# Replacements in a nanobody against ribosomal protein uL10

The target is uL10, a protein of the large ribosomal subunit, from Pseudomonadota. The sequence used here may cover only one domain.

Target sequence: MNREGKAQLVAELNSALQETSVLLVVQYRGMTVAQADKLRNAIREAGGSYRVAKNTLIRRATADTSFSDVDQFLGGPVGIAWGPEPVALAKAVSETAKGVEPLKVIGGVLDGKAIDENGVKALSSLPSREELLAKLLGTMMNPVSGFVRVLNGVPTGFVRVLNGIAEKRQEEAA

The binder is a nanobody (VHH) of 114 residues, which starts as: DVQLQESGGGLVQAGGSLRLSCAASGSLADAGVKGWWRQAPGKEREFVARITLLGAINLADSVKGRFTISIDSAENTLALQMNRLKPEDTAVYYCFAASGGRYWGQGTQVTVSS

Co-folded model of the target and the binder:
Amino acid sequence: MNREGKAQLVAELNSALQETSVLLVVQYRGMTVAQADKLRNAIREAGGSYRVAKNTLIRRATADTSFSDVDQFLGGPVGIAWGPEPVALAKAVSETAKGVEPLKVIGGVLDGKAIDENGVKALSSLPSREELLAKLLGTMMNPVSGFVRVLNGVPTGFVRVLNGIAEKRQEEAA
Amino acid sequence: DVQLQESGGGLVQAGGSLRLSCAASGSLADAGVKGWWRQAPGKEREFVARITLLGAINLADSVKGRFTISIDSAENTLALQMNRLKPEDTAVYYCFAASGGRYWGQGTQVTVSS
Repeated sequence: MNREGKAQLVAELNSALQETSVLLVVQYRGMTVAQADKLRNAIREAGGSYRVAKNTLIRRATADTSFSDVDQFLGGPVGIAWGPEPVALAKAVSETAKGVEPLKVIGGVLDGKAIDENGVKALSSLPSREELLAKLLGTMMNPVSGFVRVLNGVPTGFVRVLNGIAEKRQEEAA
Repeated sequence: DVQLQESGGGLVQAGGSLRLSCAASGSLADAGVKGWWRQAPGKEREFVARITLLGAINLADSVKGRFTISIDSAENTLALQMNRLKPEDTAVYYCFAASGGRYWGQGTQVTVSS
């Protein structure tokens, strides 16, 4: 890929990230064509996009965005998946990885905060937005260890939204 | 399947204000991204402002401090308050929502005269 093609890819990815809330990083090496197509189809059904790109291009495309923390996951050849619906995308990638051994989830960025492999797995297990909020309201009645684990991998805006909704529906958050 | 309808565009003098509104047929609160893009004549569509599923707000640098984005979940509308408008803000403004797919409104013209 020449210099102009690299610049166009960087610009296209940077623009696309404005339409997305989550960026996931996967290790793709070793997949067959059929397995790669399965992954692409699962991501498309989740409303997302997928691309293999060199780490230097990913770094340039994300540098001026809320996704710049993705850099910590860019080791070796990677694929990236991104989209506006974080639970659906995480589920699509994580469930595909269960049936496709070479596919590994490395981590990602959700609303400006890095999440590791366990954070992506936790995100993939969450139900709809309303069920996520309902479960977090339920955990306020119990020790907050589960709530803290989820929040360690998510952005401050996520915490603020959940606390505001909990206060409206049930109880004071603090 | 989500239908988006913008309103509130028009002609305004530089320094003035406009409020754009976008009505949606599906839940905006449940959309992973909802926001505003704009397209000036002869230019590519560019990002203006967005709200994510978890409530994070991002604005383009060119509009920070002048524009505010908000959502009214009860009326299921997305609003863009535009203050201290400049001639370079002249564009067709598009409402965008991503909820199972990517959906765009028809656009509303904003014209800022000097």

Numbering runs sequentially along each chain and follows no antibody scheme. The site centres on the target's Leu17 to Ser21, where a helix turns into a strand. Around this segment the target presents Pro84, Glu85 and Pro86, the pair Leu110 and Asp111, and Arg129 on another helix. The starting nanobody meets this surface with all three CDR loops and its framework residues Trp37 and Phe47.

Nothing here is measured: structures and binding outcomes alike are computed predictions. Each step makes one replacement in the best design so far.

## Step 1: L54S

The binder's Leu54, in CDR2, rests against the target's Leu110 and Asp111. What L54S does to predicted binding is leave it about as it is.

Serine stays against Asp111 and hydrogen bonds to it. The binder's Leu53 trades target Pro86 and Arg129 for Phe158 and Val161, its Asp30 reaches target Ile165, and its Thr52 loses packing against Asp111. These gains and losses plausibly cancel. Leu54 stays.

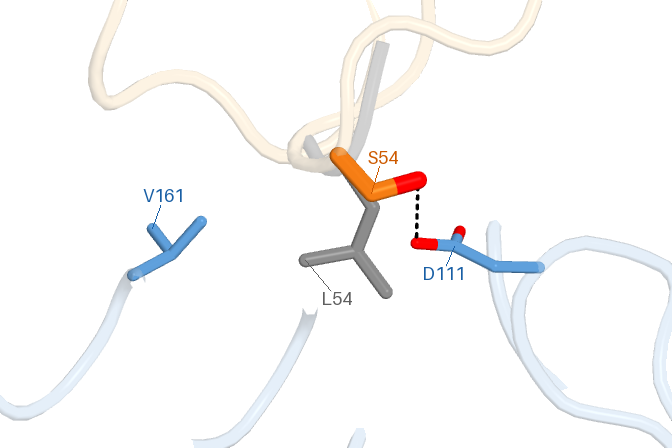
L54S with target Asp111 and Val161, the old binder laid onto the new pose; the old side chain is gray, the new one orange and the target's residues blue. In every panel, a dashed line is a polar contact in that particular model; a bond that most other predictions lack is treated as absent in the text.

## Step 2: L54N

L54N puts an amide in place of the same leucine, which contacts target Leu110 and Asp111. Its predicted consequence for complex formation is a loss.

The variant has no reliable placement on the target, so there are no contacts to explain the result. Polarity alone is an unlikely cause, since serine is tolerated; asparagine's shape or hydrogen-bond geometry may suit this loop less well. The replacement is dropped.

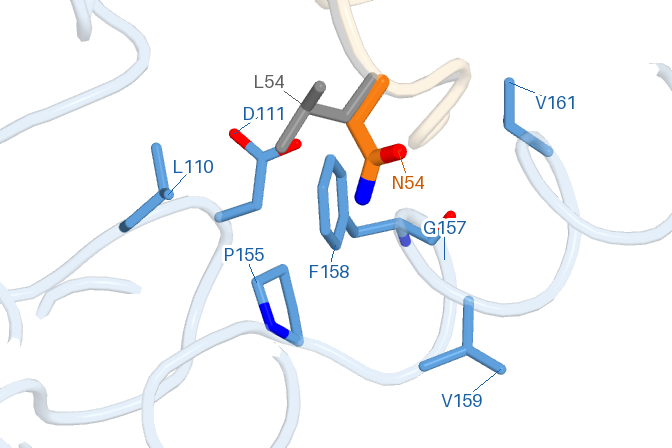
L54N laid onto the earlier design's pose, with target residues including Leu110, Asp111 and Phe158.

## Step 3: F96K

In the binder's CDR3, Phe96 lies against the target's Glu19. What F96K produces is much weaker predicted binding.

No well-defined complex emerges. A lysine beside a glutamate might promise a salt bridge, but the ring probably supplies a flat surface for Glu19 and support for the base of CDR3, which a flexible, charged chain cannot. Phe96 is retained.

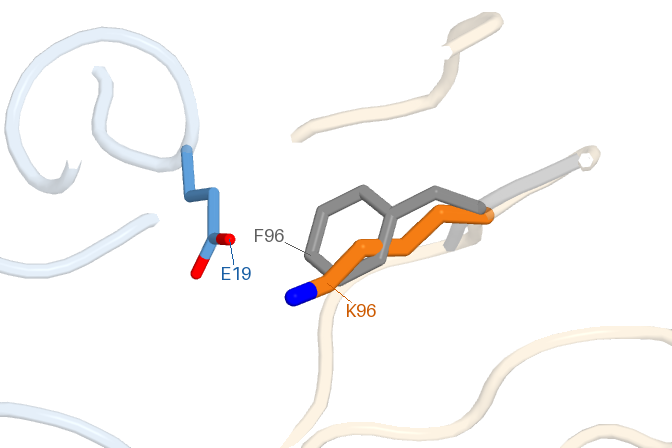
F96K laid onto the earlier design's pose, beside target Glu19.

## Step 4: N58F

The binder's Asn58, in CDR2, has no lasting contact with the target. What N58F does to modelled binding is strengthen it greatly.

The ring settles against the target's Ser66, Asp111 and Gly112. It seems to cover loop surface that asparagine leaves unused: even polar residues offer backbone and carbon atoms for a ring to lie on. The gain comes although the binder's Arg50 loses its hydrogen bond to the target's Leu17 backbone and its Leu54 leaves Asp111. N58F is carried forward.

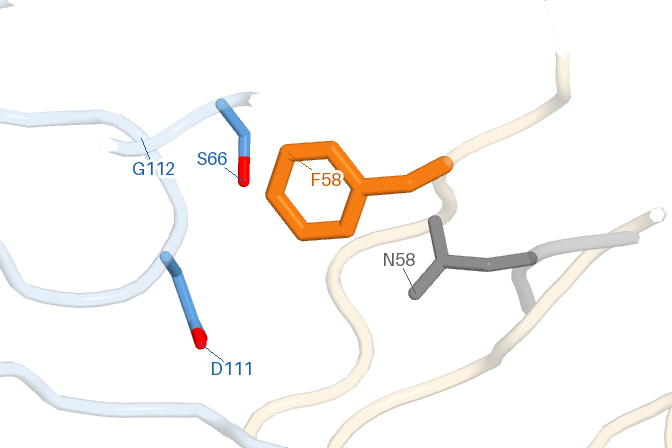
N58F with target Ser66, Asp111 and Gly112.

## Step 5: G32F

Gly32, in the binder's CDR1, only grazes target Ser21, Pro84 and Glu85. For complex formation, the computed consequence of G32F is a loss.

Phenylalanine contacts the target's Pro84, Glu85 and Arg129, and the nanobody shifts on the site. The added contact apparently fails to repay this particular rearrangement. Gly32 stays.

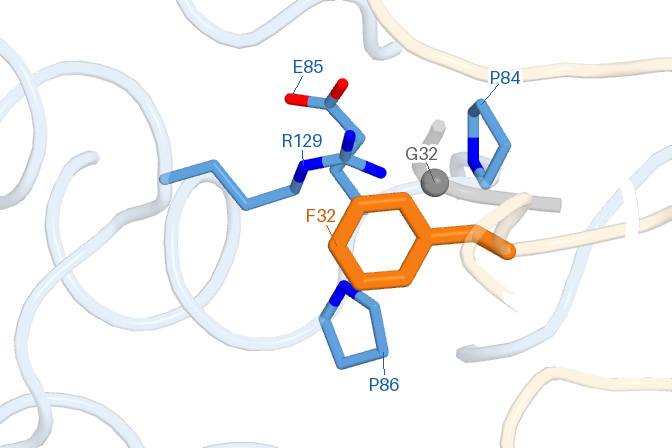
G32F with target Pro84, Glu85, Pro86 and Arg129.

## Step 6: G55A

The binder's Gly55, in CDR2, makes no consistent contact with the target. G55A produces essentially unaltered binding in the prediction.

Alanine makes no consistent contact either. The loop appears to accept a methyl group without gaining anything from it, and the replacement is not kept.

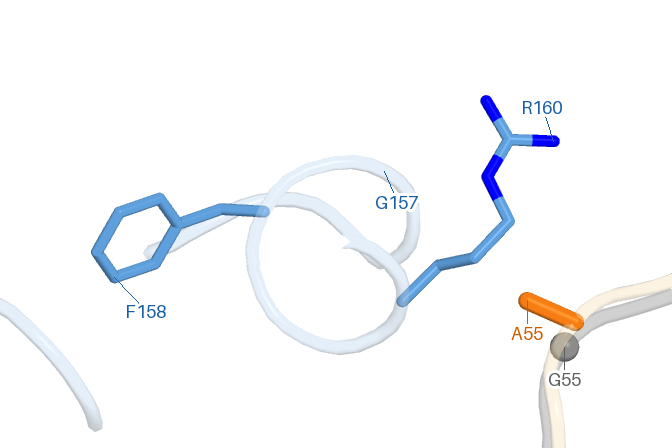
G55A with target Gly157, Phe158 and Arg160.

## Step 7: F58Y

F58Y adds a hydroxyl to the binder's Phe58, the ring lying on target Ser66, Asp111 and Gly112. What this does to predicted binding is weaken it sharply.

Tyrosine keeps Ser66 and hydrogen bonds to the Asp111 backbone, but no longer lies against Asp111 or Gly112. The binder's Arg102 also gains a hydrogen bond to the target's Gly47 backbone. Accommodating the hydroxyl may pull the ring from its seat, at a cost the new bonds do not cover. Phe58 stays.

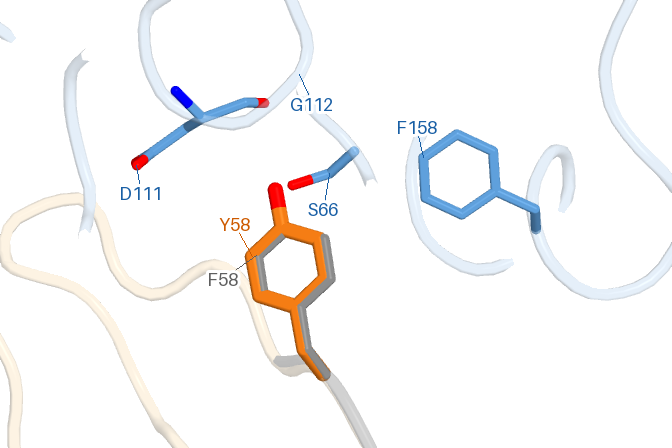
F58Y with target Ser66, Asp111, Gly112 and Phe158, the old binder laid onto the new pose.

## Step 8: R102W

Arg102, in the binder's CDR3, forms a salt bridge with target Glu19. The expected consequence of R102W for complex formation is a large loss.

The nanobody's position becomes uncertain. Tryptophan removes the positive charge and adds rigid bulk, and either could disturb the packing around Glu19. Arg102 is retained.

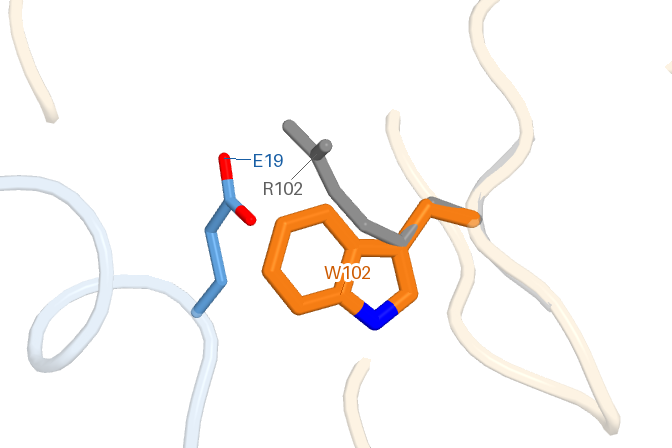
R102W laid onto the earlier design's pose, beside target Glu19.

## Step 9: G32Y

G32Y returns to the CDR1 glycine that brushes target Ser21, Pro84 and Glu85. What it produces is about the same predicted binding.

Tyrosine lies against the target's Pro84, Glu85, Pro86 and Arg129. The nanobody moves, bringing its Leu53 onto target Leu133 and its Leu54 onto target Leu136. These further contacts may offset a cost that phenylalanine leaves unpaid, but neither ring improves on glycine, which stays.

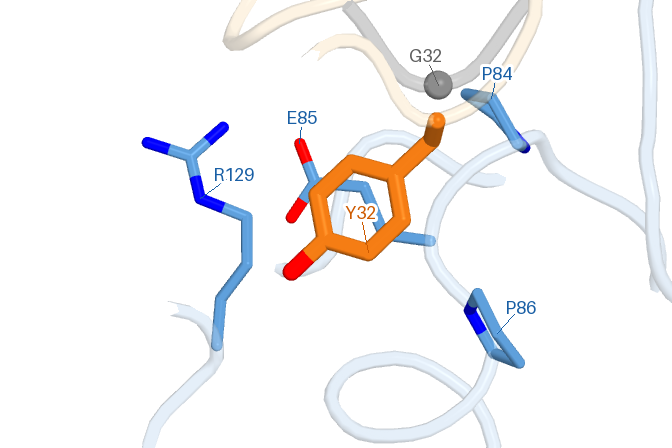
G32Y with target Pro84, Glu85, Pro86 and Arg129.

## Step 10: D30N

The binder's Asp30, in CDR1, makes a salt bridge with target Arg129. D30N leaves computed binding roughly as it is.

Asparagine loses the charge pairing but still touches Arg129, and the binder's Leu54 gains contact with target Leu110. The salt bridge probably contributes little overall, as is common where water competes for both charges. Asp30 stays.

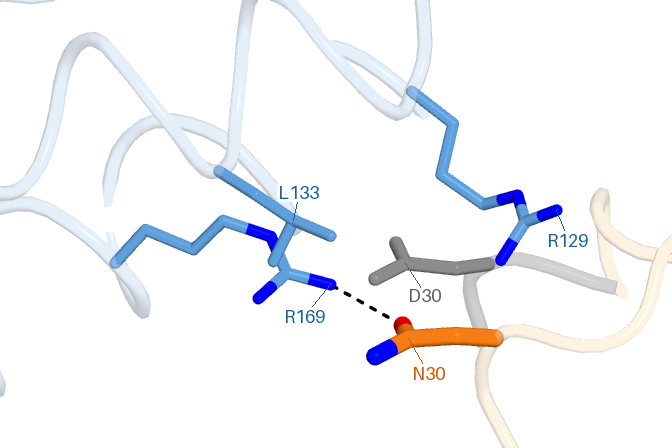
D30N with target Arg129, Leu133 and Arg169.

## Step 11: V33E

Val33, in the binder's CDR1, nestles among target Glu19, Thr20 and Pro84. The predicted consequence of V33E for complex formation is a heavy loss.

The variant finds no dependable pose. A likely reason is that a longer, negatively charged side chain enters a close-packed spot beside the equally negative Glu19. The replacement is dropped.

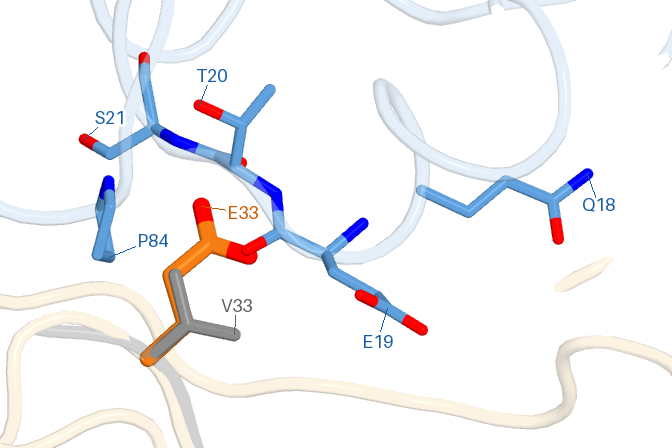
V33E laid onto the earlier design's pose, with target Gln18, Glu19, Thr20, Ser21 and Pro84.

## Step 12: F58I

F58I exchanges the binder's ring over target Ser66, Asp111 and Gly112 for a branched aliphatic chain. It produces far weaker modelled binding.

Isoleucine only skims Ser66. Hydrophobicity alone thus seems insufficient, and the position probably needs the reach and flat face of phenylalanine, which is retained.

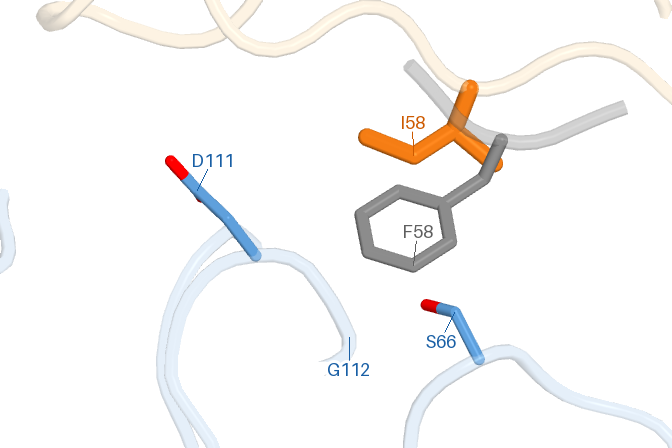
F58I with target Ser66, Asp111 and Gly112.

## Step 13: F58H

F58H puts a smaller, polar ring where the binder's Phe58 meets target Ser66, Asp111 and Gly112. What it does to predicted binding is weaken it greatly.

The complex is too uncertain to read contacts from. Taken with tyrosine and isoleucine, histidine suggests that this patch prefers a side chain both aromatic and nonpolar. Phe58 stays.

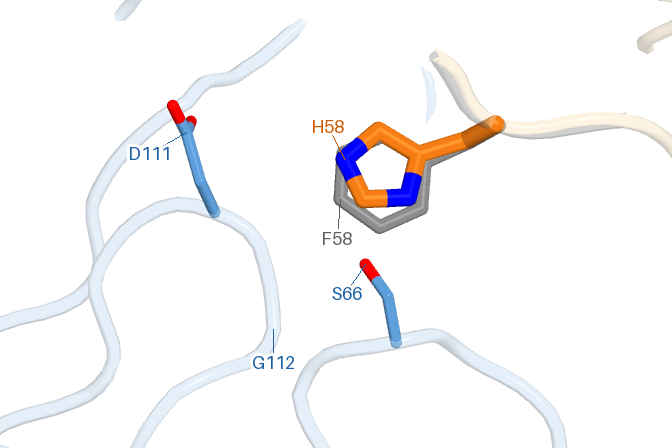
F58H laid onto the earlier design's pose, with target Ser66, Asp111 and Gly112.

## Step 14: R50H

The binder's Arg50, in CDR2, lies along target Gln18 and hydrogen bonds to the target's Ser66 and to its backbone at Gln18 and Thr20. For complex formation, R50H brings a large predicted loss.

No trustworthy pose results. Histidine is shorter and mostly neutral, and presumably cannot span the acceptors that arginine's guanidinium group reaches. Arg50 is retained.

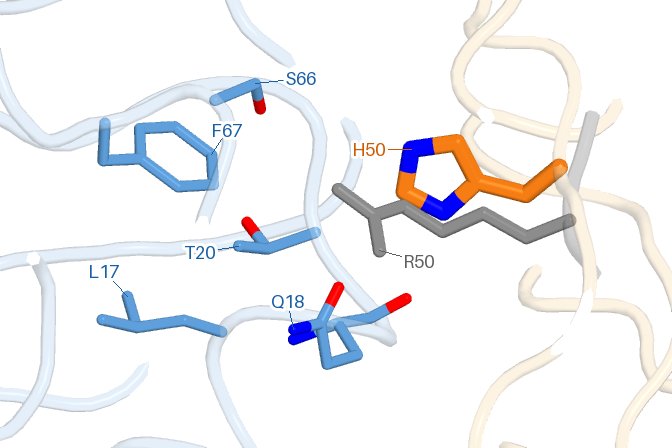
R50H with target Leu17, Gln18, Thr20, Ser66 and Phe67.

## Step 15: A31N

Ala31, in the binder's CDR1, has no stable contact with the target. What A31N produces is tighter predicted binding.

Asparagine has no stable contact either, but the binder's framework Trp37 gains a hydrogen bond to target Glu19. An indirect effect through the shape of CDR1 is possible, though the contacts do not establish one. A31N is carried forward alongside N58F.

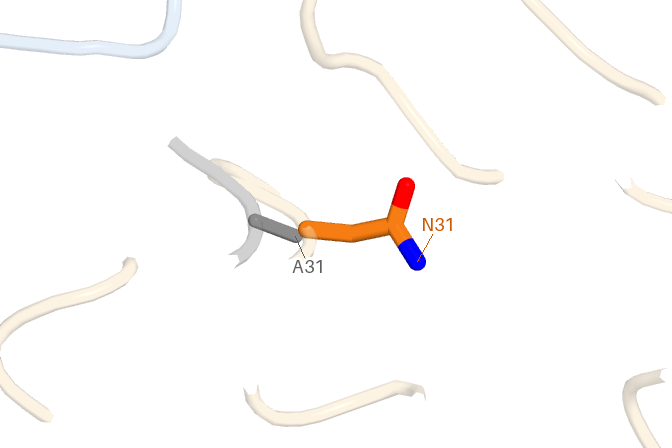
A31N, with no target residue close enough to be drawn.

## Step 16: A98F

The binder's Ala98, in CDR3, sits against target Pro84. What A98F does to expected binding is weaken it severely.

Phenylalanine touches both Pro84 and target Glu19, but the nanobody shifts and its Trp37 loses contact with target Ser15. The ring likely acts as a wedge in a space that a methyl group already fills. Ala98 stays.

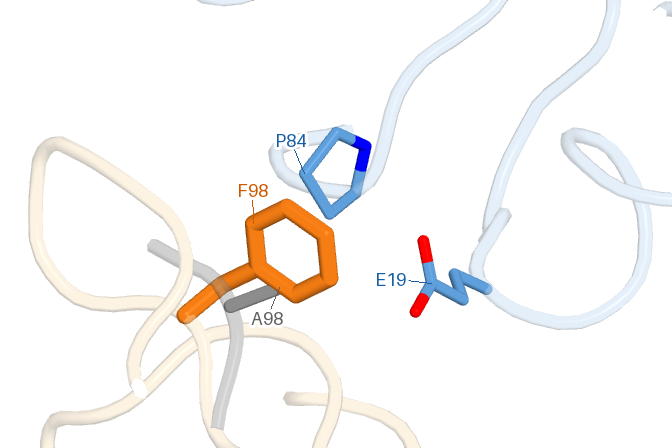
A98F with target Glu19 and Pro84, the old binder laid onto the new pose.

## Step 17: G100K

In the best design so far, Gly100 of CDR3 makes only glancing contact with target Gly47 and Glu85. The predicted consequence of G100K for complex formation is a gain.

Lysine rests against Gly47, extending the interface. Its charge may also suit the target's nearby Glu45 and Glu85, although no salt bridge appears. G100K is kept.

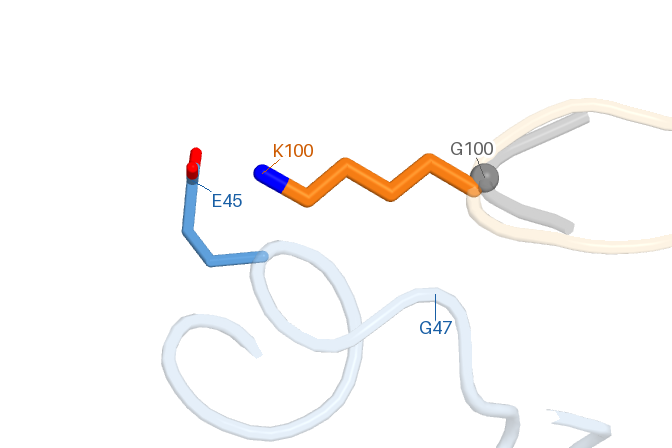
G100K with target Glu45 and Gly47.

## A31N, N58F and G100K together

The best design overall carries these three replacements: DVQLQESGGGLVQAGGSLRLSCAASGSLADNGVKGWWRQAPGKEREFVARITLLGAIFLADSVKGRFTISIDSAENTLALQMNRLKPEDTAVYYCFAASKGRYWGQGTQVTVSS

It is predicted to bind far better than the starting nanobody, and its interface is modelled with confidence. N58F brings the largest predicted gain, with A31N and G100K each adding to it.

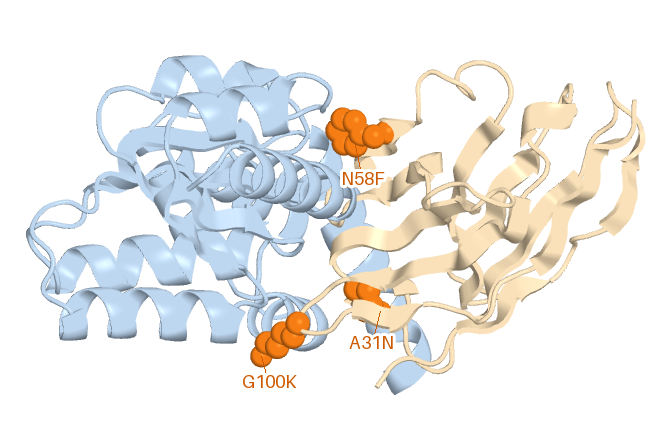
The whole final complex, with the target pale blue, the binder pale orange and the side chains from A31N, N58F and G100K as orange spheres.

## What this target wants from a binder

The predictions favor a binder that encloses the target's Gln18 to Ser21 segment. On the binder, that means a long hydrogen-bond donor at Arg50, a compact nonpolar side chain at Val33, and both the ring of Phe96 and the positive charge of Arg102 against target Glu19. Each of these preferences rests on a single replacement. The binder's Trp37 and Phe47 also contact this segment but are untested.

At the target's Ser66 and Asp111 loops, the predictions favor phenylalanine at binder position 58, well ahead of asparagine, tyrosine, isoleucine and histidine. They also favor a small residue at binder position 98, lysine at 100 and, for less clear reasons, asparagine at 31. The binder tolerates Asn30, Tyr32, Ser54 and Ala55 individually, without predicted benefit.

The predictions disfavor a negative charge at binder position 33, asparagine at 54, and phenylalanine at 32 or 98, where the ring moves the nanobody on its site. A new contact or hydrogen bond is not enough by itself: the favored replacements fall at positions that previously make little or no contact, and they leave the grip around target Glu19 largely intact.